Reshaping a nanobody against prostate and testis expressed protein 1

The surface this nanobody covers on Mustela prostate and testis expressed protein 1 is built mostly from strands, which display aromatic and aliphatic side chains alongside a few charged ones. Every structure and binding effect described here comes from computation, not measurement.

Target sequence: MTDLVQCRMCHLQFPGERCSRGRGVCTATEDEGCVTGRIFKKDGTLWLTFMGCLENCANVDKIKWSVYLVTFRCCRVSDLCNENL

Starting nanobody: QVQLQESGGGLVQAGGSLRLSCAASGHTSRTNGFGWFRQAPGKEREFVGAISWSGRRTSYADSVKDRFTISRDNAKNTVYLEMNNLKPEDTAVYYCAASLFYFDGDGIDILYGYWGQGTQVTVSS

Backbone model:
Amino acid sequence: MTDLVQCRMCHLQFPGERCSRGRGVCTATEDEGCVTGRIFKKDGTLWLTFMGCLENCANVDKIKWSVYLVTFRCCRVSDLCNENL
Amino acid sequence: QVQLQESGGGLVQAGGSLRLSCAASGHTSRTNGFGWFRQAPGKEREFVGAISWSGRRTSYADSVKDRFTISRDNAKNTVYLEMNNLKPEDTAVYYCAASLFYFDGDGIDILYGYWGQGTQVTVSS
Repeated sequence: MTDLVQCRMCHLQFPGERCSRGRGVCTATEDEGCVTGRIFKKDGTLWLTFMGCLENCANVDKIKWSVYLVTFRCCRVSDLCNENL
Repeated sequence: QVQLQESGGGLVQAGGSLRLSCAASGHTSRTNGFGWFRQAPGKEREFVGAISWSGRRTSYADSVKDRFTISRDNAKNTVYLEMNNLKPEDTAVYYCAASLFYFDGDGIDILYGYWGQGTQVTVSS
């Protein structure tokens, strides 16, 4: 039996709001995990959140991406584990 | 910092084929997706298709599905767009872009943090 887990998918979610675009579920394969990613402006304020299935998912803290800072949180323990990361 | 350089654009007759290349360089370790976009004169930039870092997941806009194929050469750090059965409506500047994350079927511009300069494709009738 393949070790698959379902993850919350949301393509775009603004702070304090429900998912604005792409709410759903994706199925993570053996080499994927569930991710919650957060993108911060350079002043430290949260700009947006996304969720999904990510290959070789690993936690990262405030790495630079373009003009932003990004944090990933990853899990694989249970279906939809990334919803409240 | 990721640098992207498109190449392979040009003039082609309707029904023809063309292959675009996008060479990526710089710090690509946090790039989890690549996308192709295009912009025709007087129109908004539109999503063409995307590919995950591994190449195992791809998605395409309905307007190019079954005619265009995105692939990736991991060894060369290059993404390709193979365009077949080209139509005059495909005339545009084509851009490649690097994204933090790959989403099936959704070309959210905001998530693409690095963009190439573009390459012109002109399809004559």

Residues are numbered sequentially along each chain, not by an antibody scheme. Of the binder's three loops, CDR1 lies near target Ile63 and Trp65, CDR2 faces the acidic Asp31, Glu32 and Glu55, and CDR3 stretches from His11 across Phe50 to Ser66. Each step makes substitutions in the template, meaning the best design so far.

Step 1. What happens with R57T in CDR2 and S99R in CDR3?

Result: The pair is predicted to diminish binding sharply. Binder Arg57 forms a salt bridge with target Glu32 and a hydrogen bond to the Thr27 backbone, while binder Ser99 grazes target Trp65. The variant cannot be placed reliably, so lost charge pairing and crowding by the new arginine are only possible explanations.

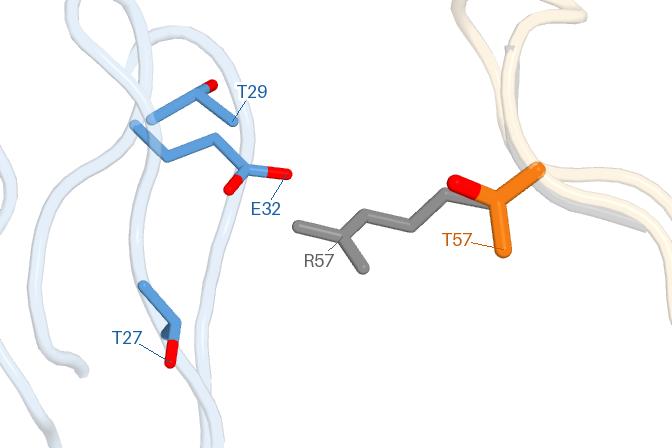
R57T, overlaid on the earlier pose, near target Thr27, Thr29 and Glu32, with the old side chain gray, the new one orange and target residues blue. In every panel, a dashed line is a polar contact in that particular model; the text follows the consensus of the predictions, so the two can differ.

Step 2. How about R57G with T31I in CDR1?

Result: This is predicted to diminish binding. Binder Ile31 rests on target Trp65 just as threonine does, but glycine keeps none of Arg57's contacts. Losing the positive partner for target Glu32 is the likelier cause, though it is not isolated.

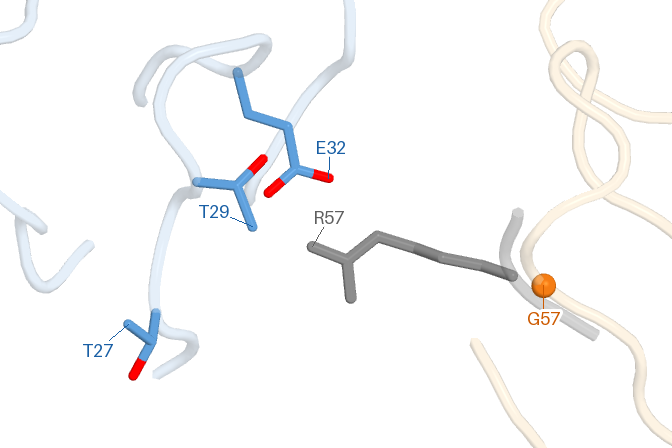
R57G beside target Thr27, Thr29 and Glu32.

Step 3. What does S52F do in CDR2?

Result: It is predicted to diminish binding. Phenylalanine presses against target Glu55, which serine only brushes. Binder Phe103 gains packing elsewhere, but binder Thr31, Asn32 and Asp106 lose theirs on target Trp65, Leu54 and Arg21, respectively. The bulky ring may shift how the loops sit.

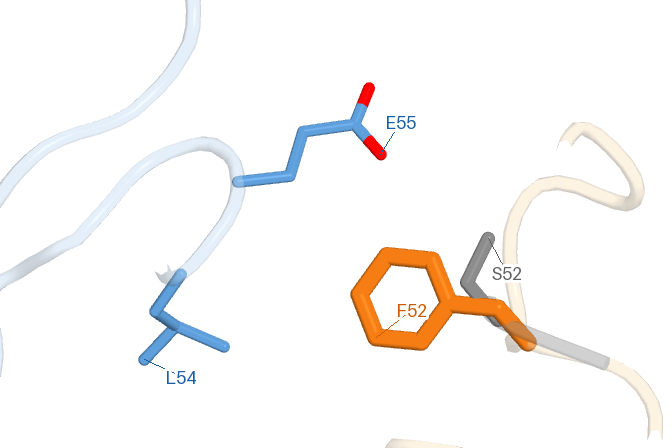
S52F beside target Leu54 and Glu55.

Step 4. What if S52K and W53N in CDR2 join G113I in CDR3?

Result: A steep drop in binding is predicted. In the template, Ser52 and Trp53 skim target Glu55, and binder Gly113 makes a backbone hydrogen bond to target Ser66. No dependable arrangement emerges for the variant, so contacts cannot single out a cause.

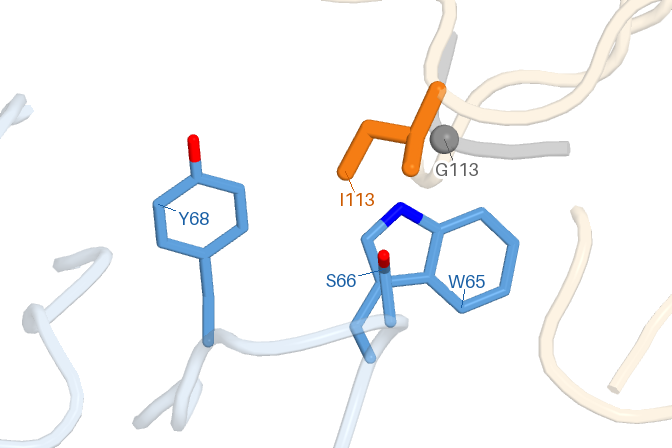
G113I near target Trp65, Ser66 and Tyr68.

Step 5. How does S54R in CDR2 fare with L111N and G113F in CDR3?

Result: Together they are predicted to diminish binding. Binder Arg54 loses serine's side-chain hydrogen bond to target Glu55. Binder Asn111 bonds to the target His11 backbone, and binder Phe113 exchanges a backbone bond for broad packing around target Trp47 and Trp65. These gains may not repay the disruption nearby, where binder Arg56, Leu100 and Asp106 lose interactions with target Glu55, Ile39 and His11, respectively.

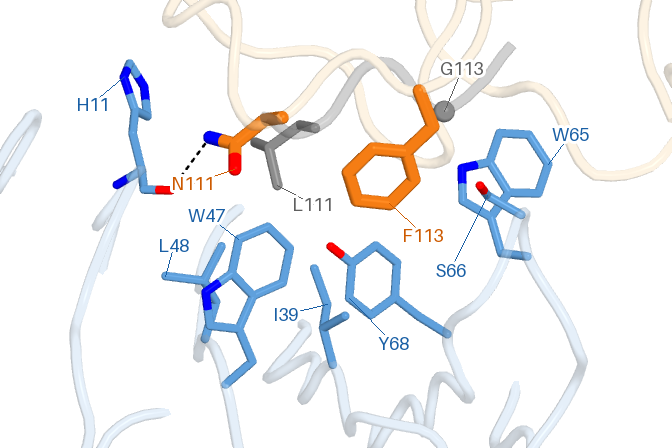
G113F and L111N near target His11, Ile39, Trp47, Trp65 and Ser66.

Step 6. What follows from F101P and F103P in CDR3?

Result: The prolines are predicted to diminish binding greatly. Binder Phe101 covers target Val35, Phe50 and Gly52 through Leu54, while binder Phe103 lies on target His11 and Phe50. The variant's position is uncertain, but removing both rings while restricting the backbone plausibly disrupts the loop.

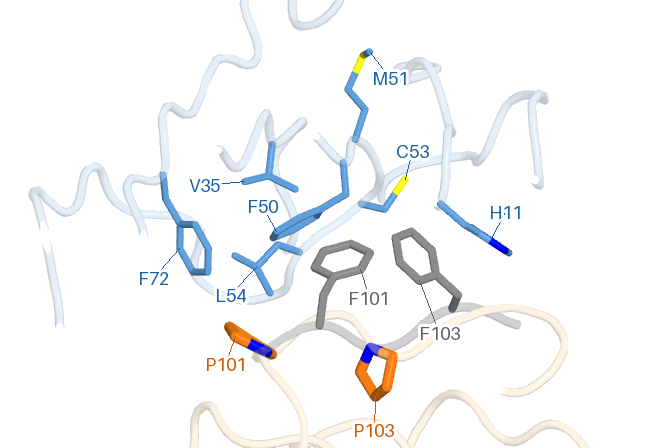
F101P and F103P near target His11, Val35, Phe50 and Leu54.

Step 7. What does S54K do alone?

Result: Predicted binding is essentially unchanged. Lysine keeps the backbone hydrogen bond to target Glu55 and replaces serine's side-chain bond with packing there and a bond to target Asn56. Binder Arg56 loses its salt bridge to Glu55, so gains and losses may cancel. The template keeps serine.

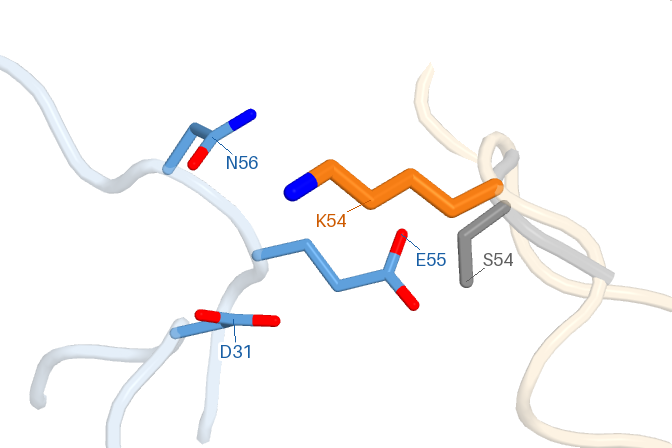
S54K beside target Asp31, Glu55 and Asn56.

Step 8. How do F103P, L111S and G113F combine in CDR3?

Result: They are predicted to diminish binding severely. The substitutions remove the ring lying on target His11 and Phe50, shrink a lightly engaged leucine and enlarge the glycine beside target Ser66. No trustworthy complex is obtained. F103P, shared with step 6, is a suspect.

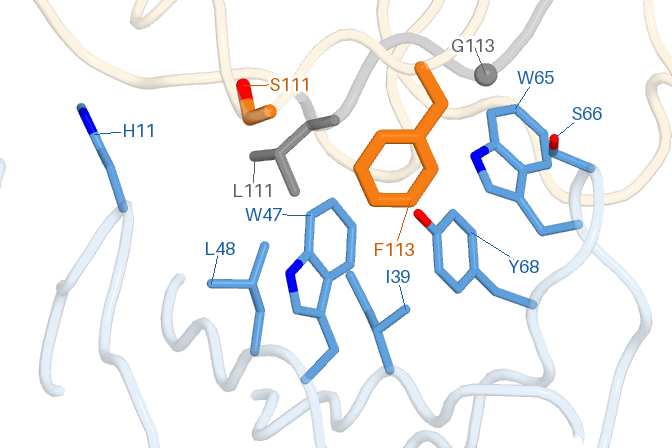
G113F and L111S near target His11, Ile39, Trp47, Trp65 and Ser66.

Step 9. What about S54V in CDR2?

Result: Binding is predicted to hold steady, and the template stays. Valine packs against target Glu55 and retains the backbone bond, although serine's side-chain bond and binder Arg56's bridge to Glu55 disappear. With step 7, this suggests neither lost interaction is essential.

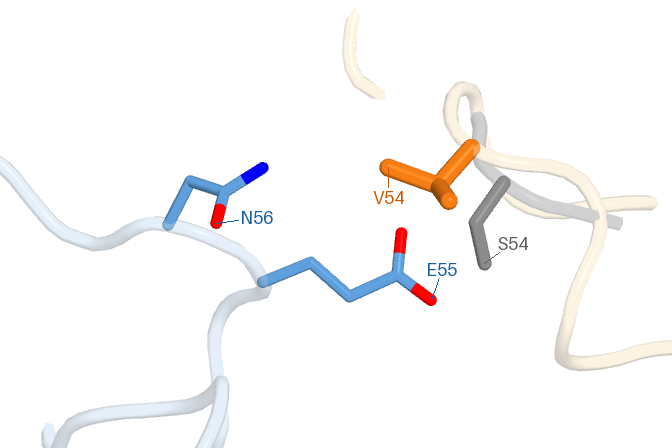
S54V beside target Glu55 and Asn56.

Step 10. Where does T31I lead with L100Y and I110L in CDR3?

Result: The set is predicted to diminish binding. Binder Leu100 sits among target Ile39, Trp65, Val70 and Phe72. Tyrosine leaves Ile39 and reaches target Ile63 and the Lys64 backbone. Binder Leu110 still meets target Trp47, but binder Arg30 and Ile31 come off target Trp65, and binder Tyr114 off target Ser66. The larger tyrosine may displace its neighbours.

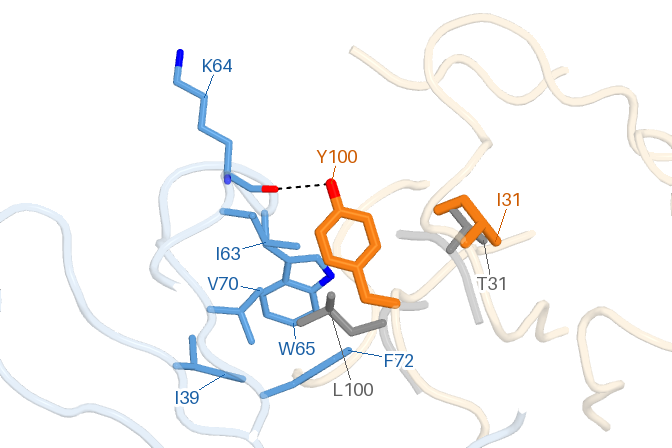
L100Y and T31I near target Ile39, Ile63, Lys64, Trp65, Val70 and Phe72.

Step 11. What comes of S54R with D106Y and I110V in CDR3?

Result: Predicted binding diminishes. Binder Arg54 gains a salt bridge to target Asp31, and binder Val110 touches target Leu48 as well as Trp47. Binder Tyr106 still lies against target His11 and Arg21, but without aspartate's hydrogen bond and salt bridge. That loss may contribute, as may CDR1's lost packing on target Trp65.

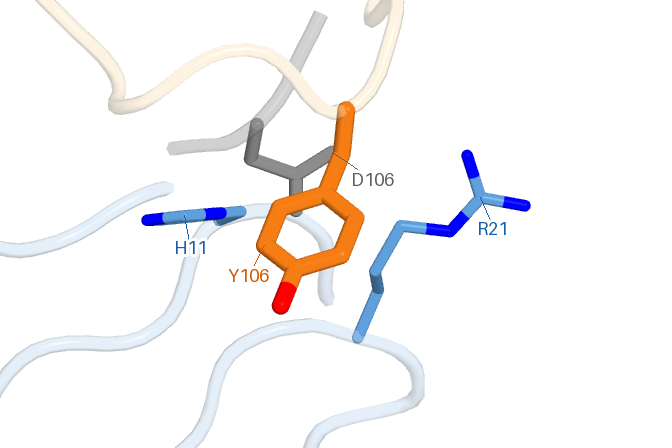
D106Y beside target His11 and Arg21.

Step 12. What is the effect of F103N and G113N in CDR3?

Result: These are predicted to diminish binding substantially. Binder Asn103 keeps target His11 but loses Phe50, while binder Asn113 swaps glycine's backbone bond for packing on target Trp65 and Ser66. Binder Arg30, Leu100 and Phe101 also shed contacts. A small polar amide is probably a poor replacement for a ring facing another ring.

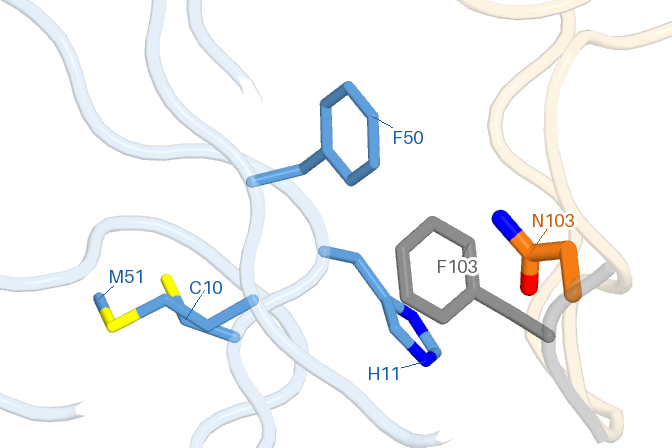
F103N near target Cys10, His11, Phe50 and Met51.

Step 13. How does F101I behave in CDR3?

Result: It is predicted to boost binding, and it enters the template. Of phenylalanine's broad footprint, isoleucine keeps only target Phe50, and binder Asp106 loses packing on target Arg21. However, binder Phe103 now also reaches target Met9 and Met51. The smaller side chain may let the loop settle better, though the same Phe103 contacts appear in step 3 and cannot be the whole explanation.

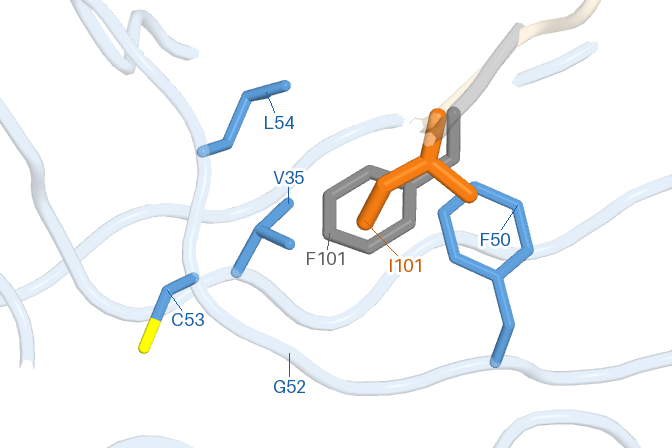
F101I near target Val35, Phe50, Gly52, Cys53 and Leu54.

Step 14. What if R30P in CDR1 accompanies L100V and Y112P in CDR3?

Result: Binding is predicted to diminish sharply. Binder Arg30 and Leu100 both lean on the hydrophobic patch around target Trp65, whereas binder Tyr112 has no stable contact. The variant finds no convincing placement. Shorter side chains and proline-distorted loops could each be responsible.

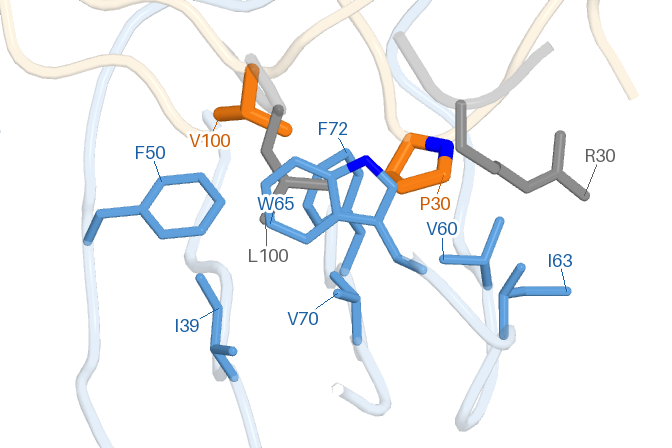
L100V and R30P near target Ile39, Val60, Ile63, Trp65 and Phe72.

Step 15. What do R30L and T31V in CDR1 do with I108V in CDR3?

Result: The trio is predicted to boost binding and is carried forward. Binder Leu30 keeps arginine's contacts with target Val60, Ile63 and Trp65 and adds Phe72. Binder Val31 meets Trp65, which the template's threonine no longer steadily touches. Binder Val108 stays on target His11 and Arg21, and binder Ile110 gains target Leu12. Matching a nonpolar patch with nonpolar CDR1 residues is a plausible reason, but no substitution is isolated.

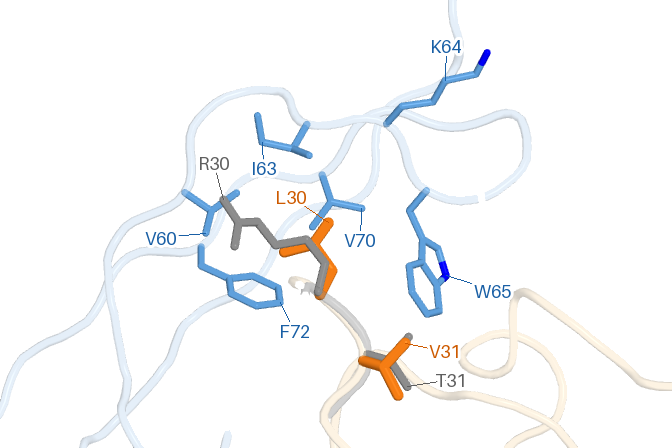
R30L and T31V near target Val60, Ile63, Trp65 and Phe72.

Step 16. How about S29P in CDR1 with I110E in CDR3?

Result: This pair is predicted to boost binding, and both join the template. Binder Pro29 brushes target Ile63, where serine has no lasting contact, and binder Leu30 extends to target Val70. Binder Glu110 lies on target Leu12, Trp47 and Leu48, as isoleucine does. Proline might steady CDR1, but the contacts explain little.

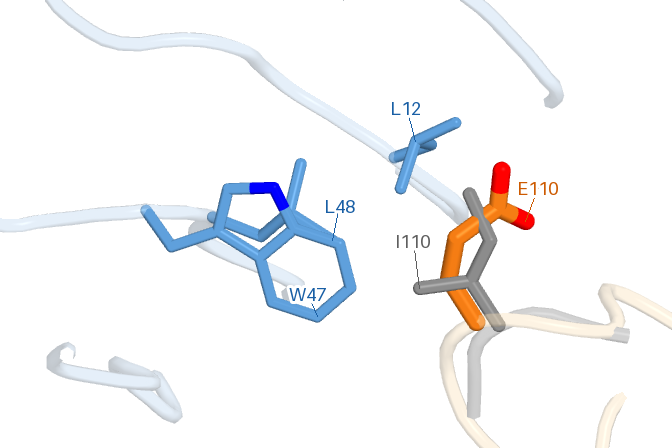
I110E beside target Leu12, Trp47 and Leu48.

Step 17. What happens with F103N and D106R in CDR3?

Result: They are predicted to diminish binding. Binder Asn103 retains target His11 but gives up Met9, Phe50 and Met51. Binder Arg106 loses aspartate's bonds to target His11 and Arg21 and only grazes the latter. Lost hydrophobic contact and like-charge repulsion may both contribute.

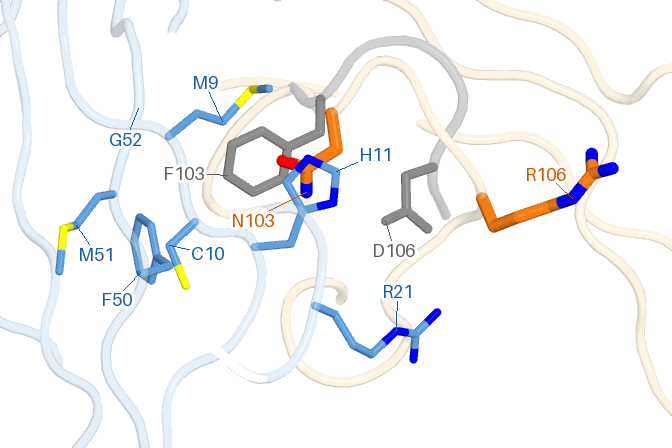
F103N and D106R near target Met9, His11, Arg21, Phe50 and Met51.

Step 18. How does T28V in CDR1 fare with G107V and L111K in CDR3?

Result: The combination is predicted to diminish binding greatly. Binder Val28 sits more firmly on target Trp65, and binder Val107, like glycine, skims target Arg21. Binder Lys111 keeps leucine's contact with target Phe50 and bonds to the His11 backbone, while binder Glu110 loses target Leu12. These contacts hardly explain so large a drop. A partly buried charge or the loss of a flexible glycine might.

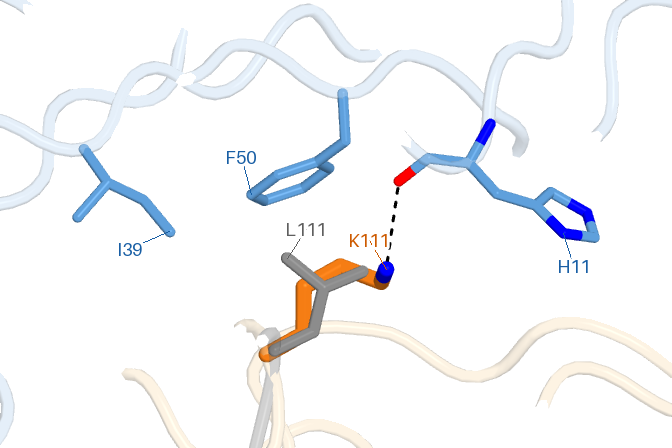
L111K near target His11, Ile39 and Phe50.

The best design overall is the template from step 16. It carries S29P, R30L, T31V, F101I, I108V and I110E, has a confidently modelled interface, and is predicted to bind far better than the start.

Final nanobody: QVQLQESGGGLVQAGGSLRLSCAASGHTPLVNGFGWFRQAPGKEREFVGAISWSGRRTSYADSVKDRFTISRDNAKNTVYLEMNNLKPEDTAVYYCAASLIYFDGDGVDELYGYWGQGTQVTVSS

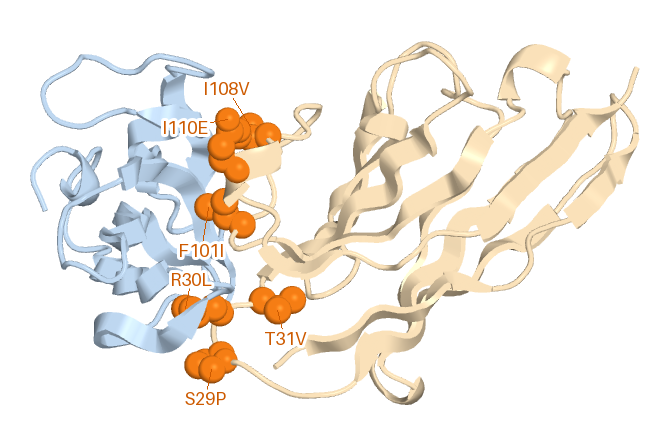
The whole final complex, with the target pale blue, the binder pale orange and side chains that differ from the start as orange spheres.

For this target, the predictions favor moderately sized aliphatic side chains at binder positions 30, 31 and 100, covering the hydrophobic patch around target Trp65, Val70 and Phe72. Over target Phe50, they favor isoleucine at binder position 101, the only gain traced to a single substitution, beside an aromatic Phe103. Binder Val108, Glu110, Leu111 and Tyr114 extend the packing, and proline is accommodated at binder position 29.

Around that core, the favored designs keep complementary charges: binder Asp106 against target Arg21, and binder Arg57 against target Glu32. Binder Arg56 pairs with target Asp31 and Glu55, though the second bridge appears dispensable. Binder position 54 bonds through its backbone and accepts serine, lysine or valine.

The predictions disfavor phenylalanine at binder position 52. On evidence from combined substitutions only, they also argue against removing the Phe103 ring, losing the charges at 57 and 106, replacing Leu100, Leu111 or Gly113, and putting prolines into CDR3. Extra contacts are no guarantee of better predicted binding, especially when they come at the expense of a neighbour's.